The target was a YceI family protein from Tsukamurella. Its binding site consisted mostly of loops, bordered by helix and strand residues.

Target sequence: MPQSSVEPSSWIIDAVHSSIEFSVRRLIVSKVRGSFESFSGTITVGDDGAAKVTAEVDTGSLTTHNVNRDAHLRSGDFLDVEDYPTATFVSTSVLAAGDQRYTLTGDLTLRGVTKPVTLDVTLLGRNAGMGTEEVIGFEATAQITRQDFGITIDVPLETGDKVVGDVVSLSLDISATREAAR

Starting minibinder, 93 residues: GVKEVLEELREKSRFYHNFIVAYLKNGEYEDKVEEVYFQIKREYPIIKRVIKNALKATSDKDARKRLEYYKFLFIVLKDTLQDIYDEWKKRNQ

Predicted starting complex, target first:
Amino acid sequence: MPQSSVEPSSWIIDAVHSSIEFSVRRLIVSKVRGSFESFSGTITVGDDGAAKVTAEVDTGSLTTHNVNRDAHLRSGDFLDVEDYPTATFVSTSVLAAGDQRYTLTGDLTLRGVTKPVTLDVTLLGRNAGMGTEEVIGFEATAQITRQDFGITIDVPLETGDKVVGDVVSLSLDISATREAAR
Amino acid sequence: GVKEVLEELREKSRFYHNFIVAYLKNGEYEDKVEEVYFQIKREYPIIKRVIKNALKATSDKDARKRLEYYKFLFIVLKDTLQDIYDEWKKRNQ
Repeated sequence: MPQSSVEPSSWIIDAVHSSIEFSVRRLIVSKVRGSFESFSGTITVGDDGAAKVTAEVDTGSLTTHNVNRDAHLRSGDFLDVEDYPTATFVSTSVLAAGDQRYTLTGDLTLRGVTKPVTLDVTLLGRNAGMGTEEVIGFEATAQITRQDFGITIDVPLETGDKVVGDVVSLSLDISATREAAR
Repeated sequence: GVKEVLEELREKSRFYHNFIVAYLKNGEYEDKVEEVYFQIKREYPIIKRVIKNALKATSDKDARKRLEYYKFLFIVLKDTLQDIYDEWKKRNQ
């Protein structure tokens, strides 16, 4: 983003047109995919072009489309959504990483534990729209290690491989709408 | 005893895991998906009870650790076979 010539702007994440997806391997060969269906956030861009991102996710909104698995993921074995109903992200830096690519670092609080996470972000485009509010789109990916957040259920197969993989892959497709200037 | 329970859990888990690998990785045994799904659906409540009873019957720390392992493993095996069956059913209506 250009600096010094940019007016500050504020963007509200449009949850209806956005997704937060996760995946984790199970039994080596299987991949479980899911999403969080309820979340919110904002993106602000300062006059120096620096961006700040905040987001909040309703952890109980997870779905993997398997009722029993979803109940297990909500339990104390995993997300413990009764005690930790929200996950939050607050950015600490946004750095250019190439043409329309950014490295976004911030503090993720999940299951009551706060750790830095780095997201690889791609700006998909910006639509100044005929008759609509300005919209900006991003894709982002990240990997987290579940044990870092206290999700430590971890029983290796006899081969030494894990029943549930350590790495959770995150895939975000974000649409945000510009707030009117004041 | 608990040792015999653990060996039976090991053999059953290997059966289901091997089926999952053969099906998902190699495309084998599509004609057995329904049979294997209903087998684990029927067996899972029994396996849960057997593990629960075995955990009550032993104070051996290693045995209890291995029983907790199989408890978790069979949850994952059942869930994975549920996913396989649901996708198989959509293709083979």

Helices 1 and 3 of the binder faced hydrophobic target residues, including L27, V29, F78 and V163, and the charged R26, R69 and E158. All structures and outcomes were computational predictions, not measurements. Each variant was built on the best design so far, initially the starting binder, and compared with it.

## Variant 1

In R10→K + I20→F, binder R10 had formed a salt bridge with target E158, and I20 had grazed target L27 and V29. The predicted consequence for complex formation was a loss. K10 kept the bridge and F20 lay against L27, but binder V21 lost target V29. The larger ring may have shifted helix 1, although neither mutation was tested alone.

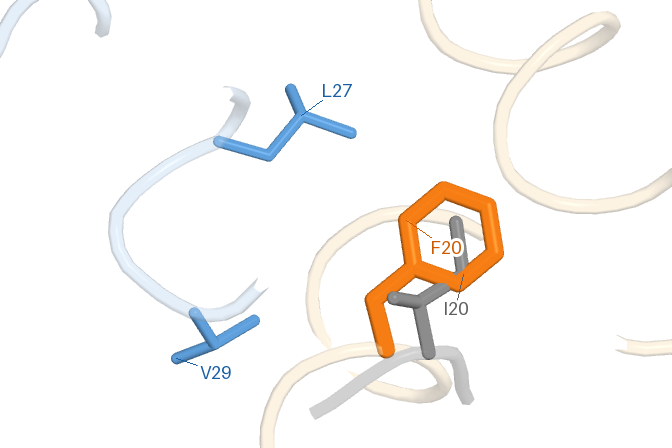
I20→F near target L27 and V29, with the old side chain gray, the new one orange and target residues blue. Only one of the repeated predictions is pictured each time, with dashes for its possible hydrogen bonds; the text goes by what most predictions agree on, which may be fewer bonds.

## Variant 2

R66→M + D83→P replaced an arginine without stable target contact and an aspartate paired with target R69. Introduced into this binder, the pair was a large predicted setback. No reliable complex emerged, plausibly because proline both removed the charge and disrupted helix 3.

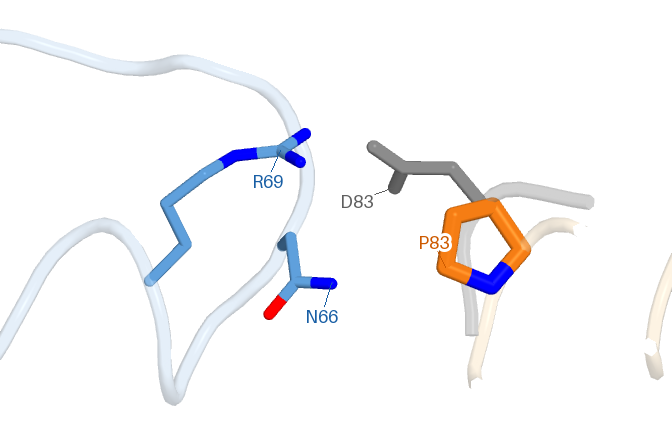
D83→P near target N66 and R69.

## Variant 3

R10→Y + L24→Q altered the partner of target E158 and a leucine resting on target V29 and S30. Carrying both, the binder was essentially unchanged in predicted binding. Y10 touched E158 without a salt bridge, while Q24 kept the leucine's contacts and hydrogen-bonded to S30. Either both changes were tolerated or they offset each other.

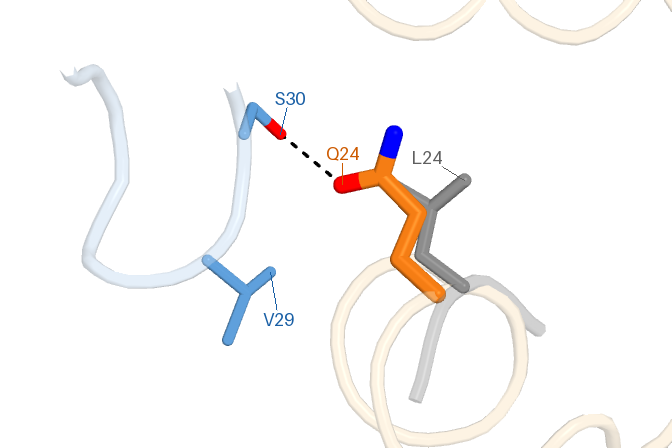
L24→Q near target V29 and S30.

## Variant 4

E8→L + K52→L changed residues in helices 1 and 2 that had no consistent target contact. On this prediction, binding would be about the same. Neither leucine engaged the target, which probably explained the lack of effect.

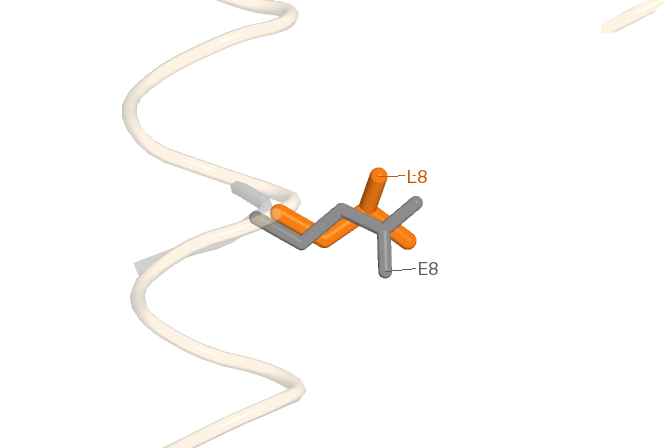
E8→L, with no target residue close enough to be drawn.

## Variant 5

R10→Y + D83→Q replaced the binder's salt-bridge partners for target E158 and R69. The computed result was a loss in binding, and the binder's placement became uncertain. Since Y10 had been tolerated in variant 3, suspicion fell on the missing charge at position 83, or on losing both bridges together.

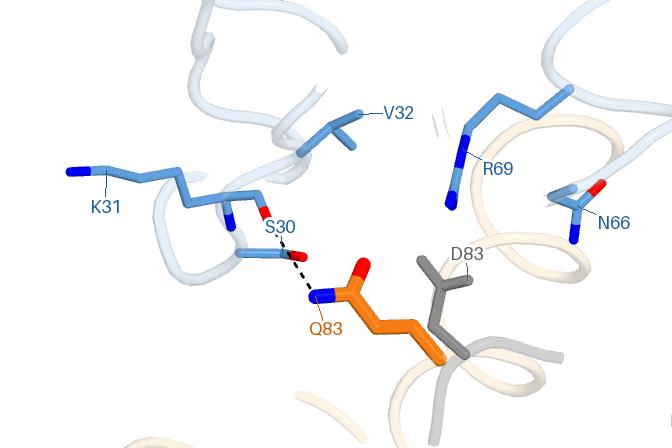
D83→Q with nearby target residues, including N66 and R69.

## Variant 6

In I20→K + L73→Y, the isoleucine had lightly touched target L27 and V29, and the leucine had met target V163. The mutations were a major setback for modelled binding, leaving no dependable complex. A lysine charge beside hydrophobic target residues was a plausible cause, though it was not isolated.

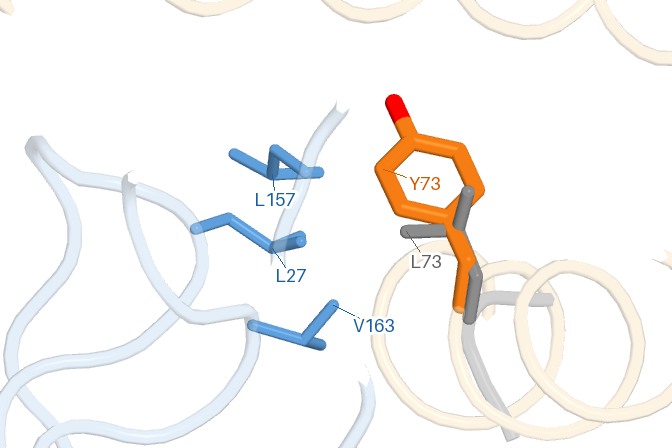
L73→Y near target L27, L157 and V163.

## Variant 7

V76→R + D79→P replaced a valine nestled against target R26, L27 and V163, and an aspartate that bridged to R26 and touched target R69. Carrying them, the binder was severely impaired in predicted binding and could not be placed reliably. Arginine probably brought unwelcome bulk and charge next to R26, while proline could have distorted helix 3.

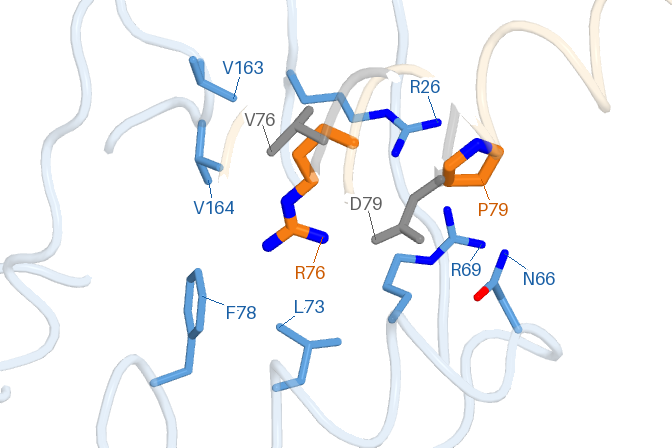
V76→R + D79→P near target R26, R69, F78 and V163.

## Variant 8

In Y69→R + V76→A, the tyrosine had lain along target V155, P156 and L157, and the valine against target R26, L27 and V163. On this prediction, binding would be little different. The binder's new R69 retained V155 and P156, A76 retained R26 and L27, and both A76 and binder L73 lacked contact with V163. Some thinning of this packing appeared tolerable.

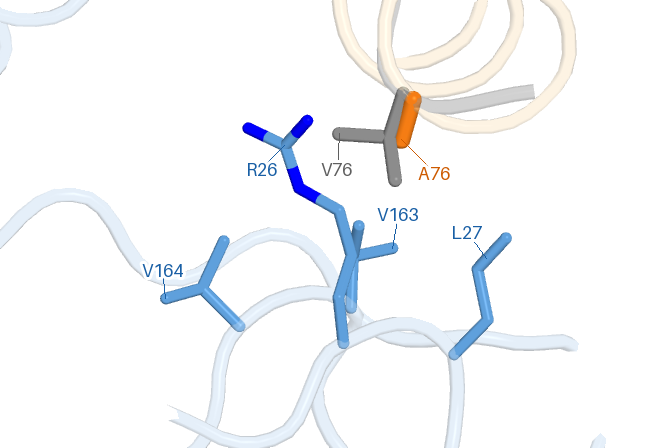
V76→A near target R26, L27 and V163.

## Variant 9

L24→F + L73→F enlarged leucines that had contacted target V29 and S30, and target V163, respectively. The predicted consequence was weaker binding. F24 kept its partners, F73 exchanged V163 for target L27 and L157, and binder L77 lost L27. The rings may together have disturbed the existing fit.

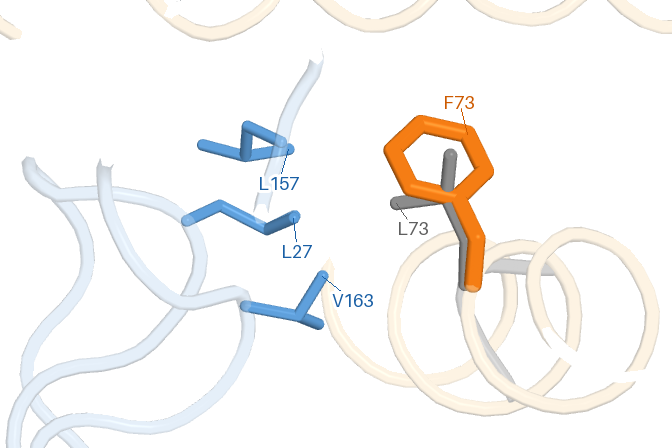
L73→F near target L27, L157 and V163.

## Variant 10

R10→E + F72→P reversed the charge facing target E158 and removed a ring set among target H72, F78, I153, V163 and V164. This was a large setback for predicted binding, with no trustworthy complex. Charge repulsion, an emptied pocket and a proline within helix 3 could each have contributed.

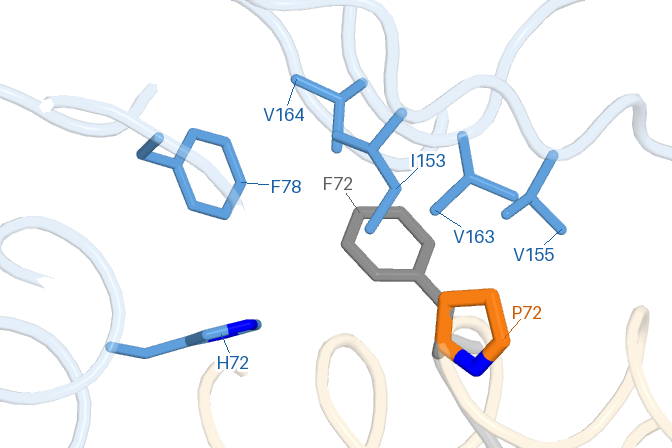
F72→P among target H72, F78, I153 and V163.

## Variant 11

In H17→F + Q82→E, the histidine had rested on target L27 and L157, and the glutamine had only brushed target N66. Carrying both, the binder was improved in predicted binding and became the best design so far. F17 kept the same leucine partners, and E82 accepted a hydrogen bond from N66. A less polar ring probably suited the leucines, but its contribution could not be separated from that of E82.

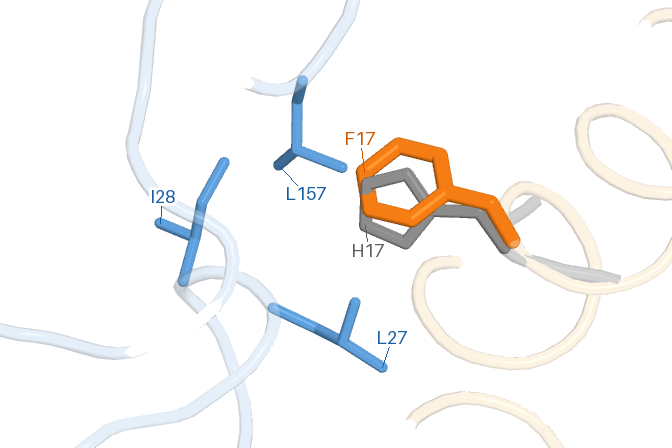
H17→F near target L27, I28 and L157.

## Variant 12

F72→V + D83→Q shrank the residue in the target H72 and F78 pocket, where it now also reached V155, and neutralized the partner of target R69. On this prediction, binding would be much weaker. No reliable arrangement was found. Valine was probably too small for the pocket, and the acid at position 83 was again missing.

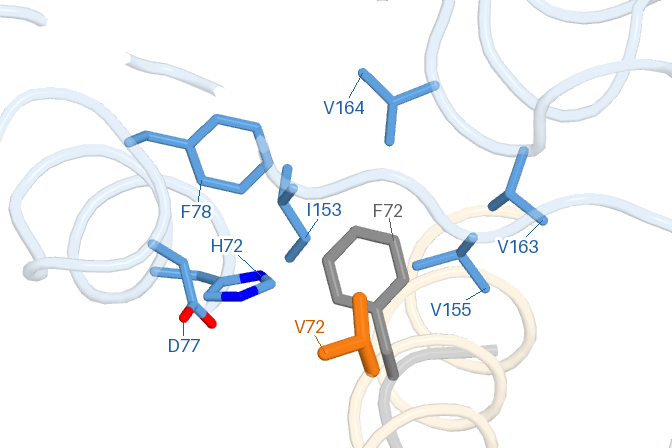
F72→V among target H72, F78, I153 and V155.

## Variant 13

L24→R + I75→K put positive charges where binder residues had touched target V29 and S30, and target H72, respectively. The modelled consequence was a loss in binding. R24 kept only V29, K75 still met H72, and the bridge from binder D79 to target R26 disappeared. Long, charged side chains may have covered these surfaces less well.

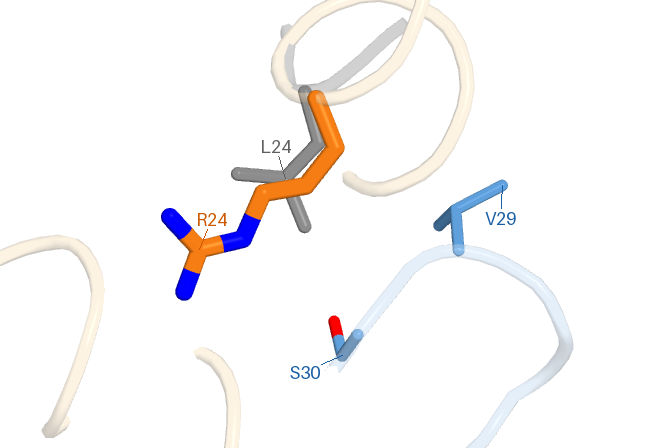
L24→R near target V29 and S30.

## Variant 14

F17→K + E82→G replaced the ring against target L27 and L157 and the hydrogen-bond partner of target N66. The pair was a large predicted setback. K17 touched only L157 and G82 had no stable contact, although binder R14 gained a salt bridge to target E158. Lysine likely suited the leucines poorly, and glycine may also have loosened the helix.

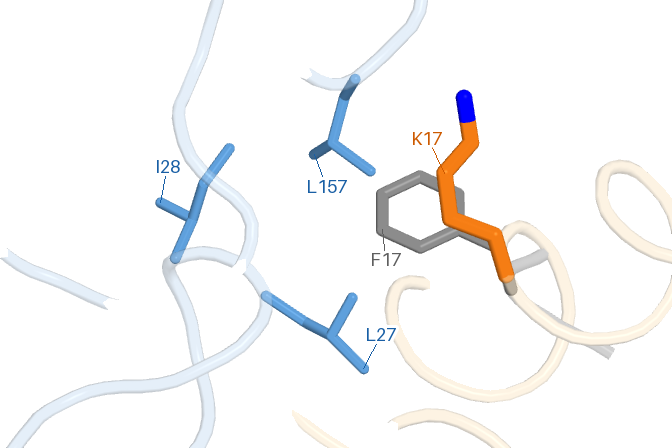
F17→K near target L27, I28 and L157.

## Variant 15

F72→Y + K78→R added a hydroxyl to the ring in the target H72 and F78 pocket and replaced a lysine that skimmed target N68. Carrying these, the binder was impaired in predicted binding. R78 reached N68 and binder I20 gained target L27, but Y72 lost target F78, V163 and V164, keeping H72, I153 and V155. The hydroxyl may have kept the ring from seating in this largely nonpolar pocket.

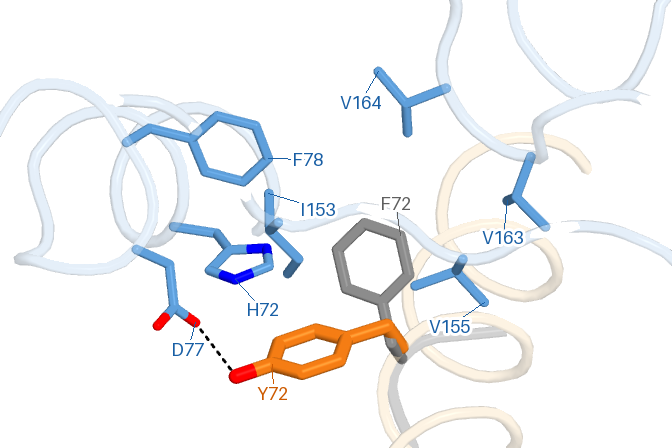
F72→Y among target H72, F78, V163 and V164.

## Variant 16

In Y69→N + D86→N, the tyrosine had by now contacted only target V155, and the aspartate had no lasting partner. On this prediction, binding would be much stronger, and the variant became the best design so far. N69 still touched V155 and N86 remained unengaged. Binder R14 gained a salt bridge to target E158, while D79 lost its bridge to target R26. The contacts did not explain so large a gain, particularly as the R14 bridge had also appeared in variant 14.

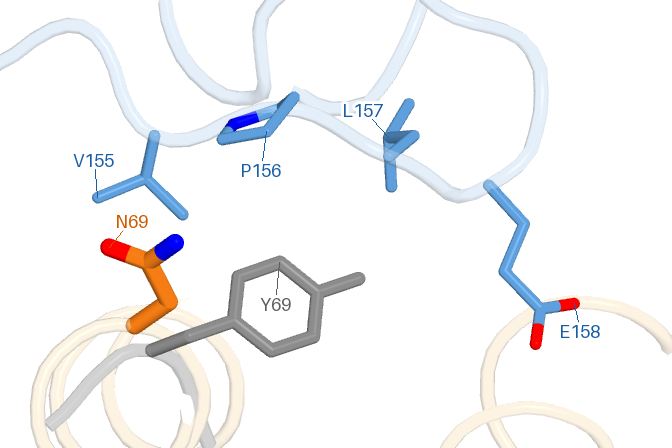
Y69→N near target V155, P156, L157 and E158.

## Variant 17

L73→K + V76→Y replaced neighbors that had both contacted target V163, with the valine also meeting target R26 and L27. The predicted consequence was a large loss, and the binder had no well-defined position. As in variant 7, a large residue at position 76 probably did not fit, and lysine may have added a buried charge.

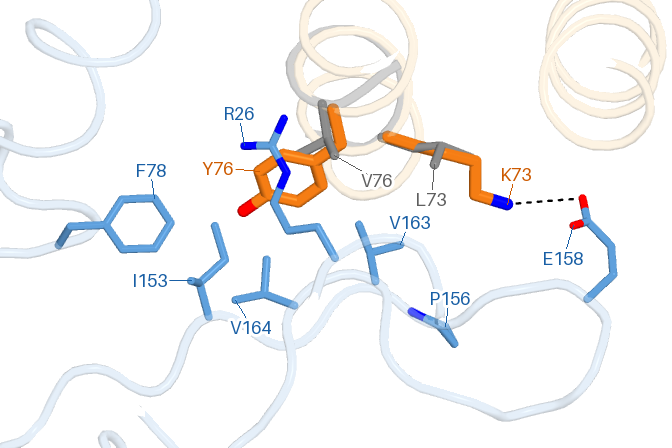
L73→K + V76→Y near target R26, F78, V163 and V164.

## Variant 18

V21→Y + L73→Y enlarged the binder residues touching target V29 and V163, respectively. Introduced into this binder, they were roughly neutral for predicted binding. Y21 kept V29, while Y73 kept V163 and added target L27 and L157. Position 73 could apparently accept a ring in this background, which pointed toward I20→K as the problem in variant 6.

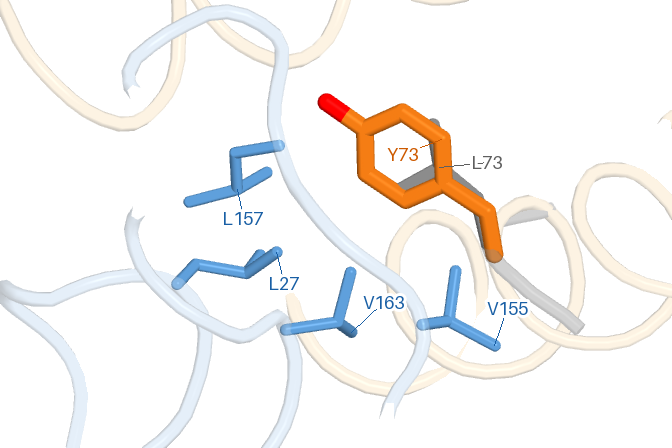
L73→Y near target L27, L157 and V163.

## Final design

Variant 16 was the best overall, carrying H17→F + Y69→N + Q82→E + D86→N. Its interface was confidently modelled, and its predicted binding was far better than that of the start.

Final sequence: GVKEVLEELREKSRFYFNFIVAYLKNGEYEDKVEEVYFQIKREYPIIKRVIKNALKATSDKDARKRLENYKFLFIVLKDTLEDIYNEWKKRNQ

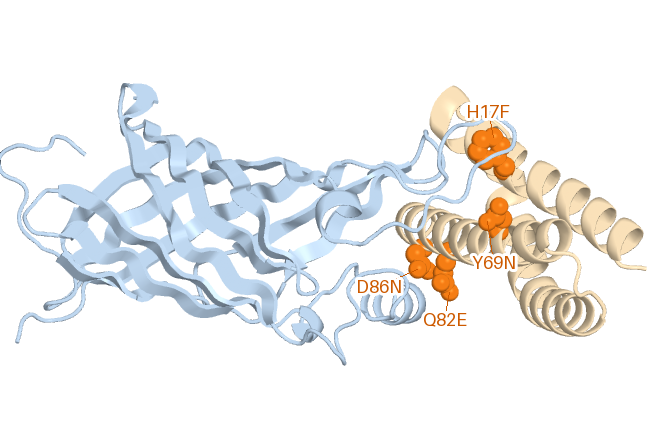
The final complex, with the target pale blue, the binder pale orange and side chains that differ from the start as orange spheres.

## What the predictions favored

Because mutations came in pairs, individual preferences remained inferences. The predictions favored a hydrophobic center on the binder: phenylalanine at 72 in the pocket formed by target H72, F78, I153, V155, V163 and V164; a small residue at 76; and phenylalanine at 17 against target L27 and L157. Binder L73, I75, L77 and T80 completed this surface, with V21 and L24 covering target V29.

Around that center, they favored an acid at binder position 83 for target R69, glutamate at 82 for target N66, and asparagines at 69 and 86, the last pair for unclear reasons. Binder R10 and R14 paired with target E158, although the R10 bridge appeared dispensable in one variant.

Changes to avoid were prolines in helix 3, replacement of F72, bulk at 76, loss of the acid at 83, and positive charges at 17, 20, 24, 73 or 75, beside the target's largely nonpolar surface.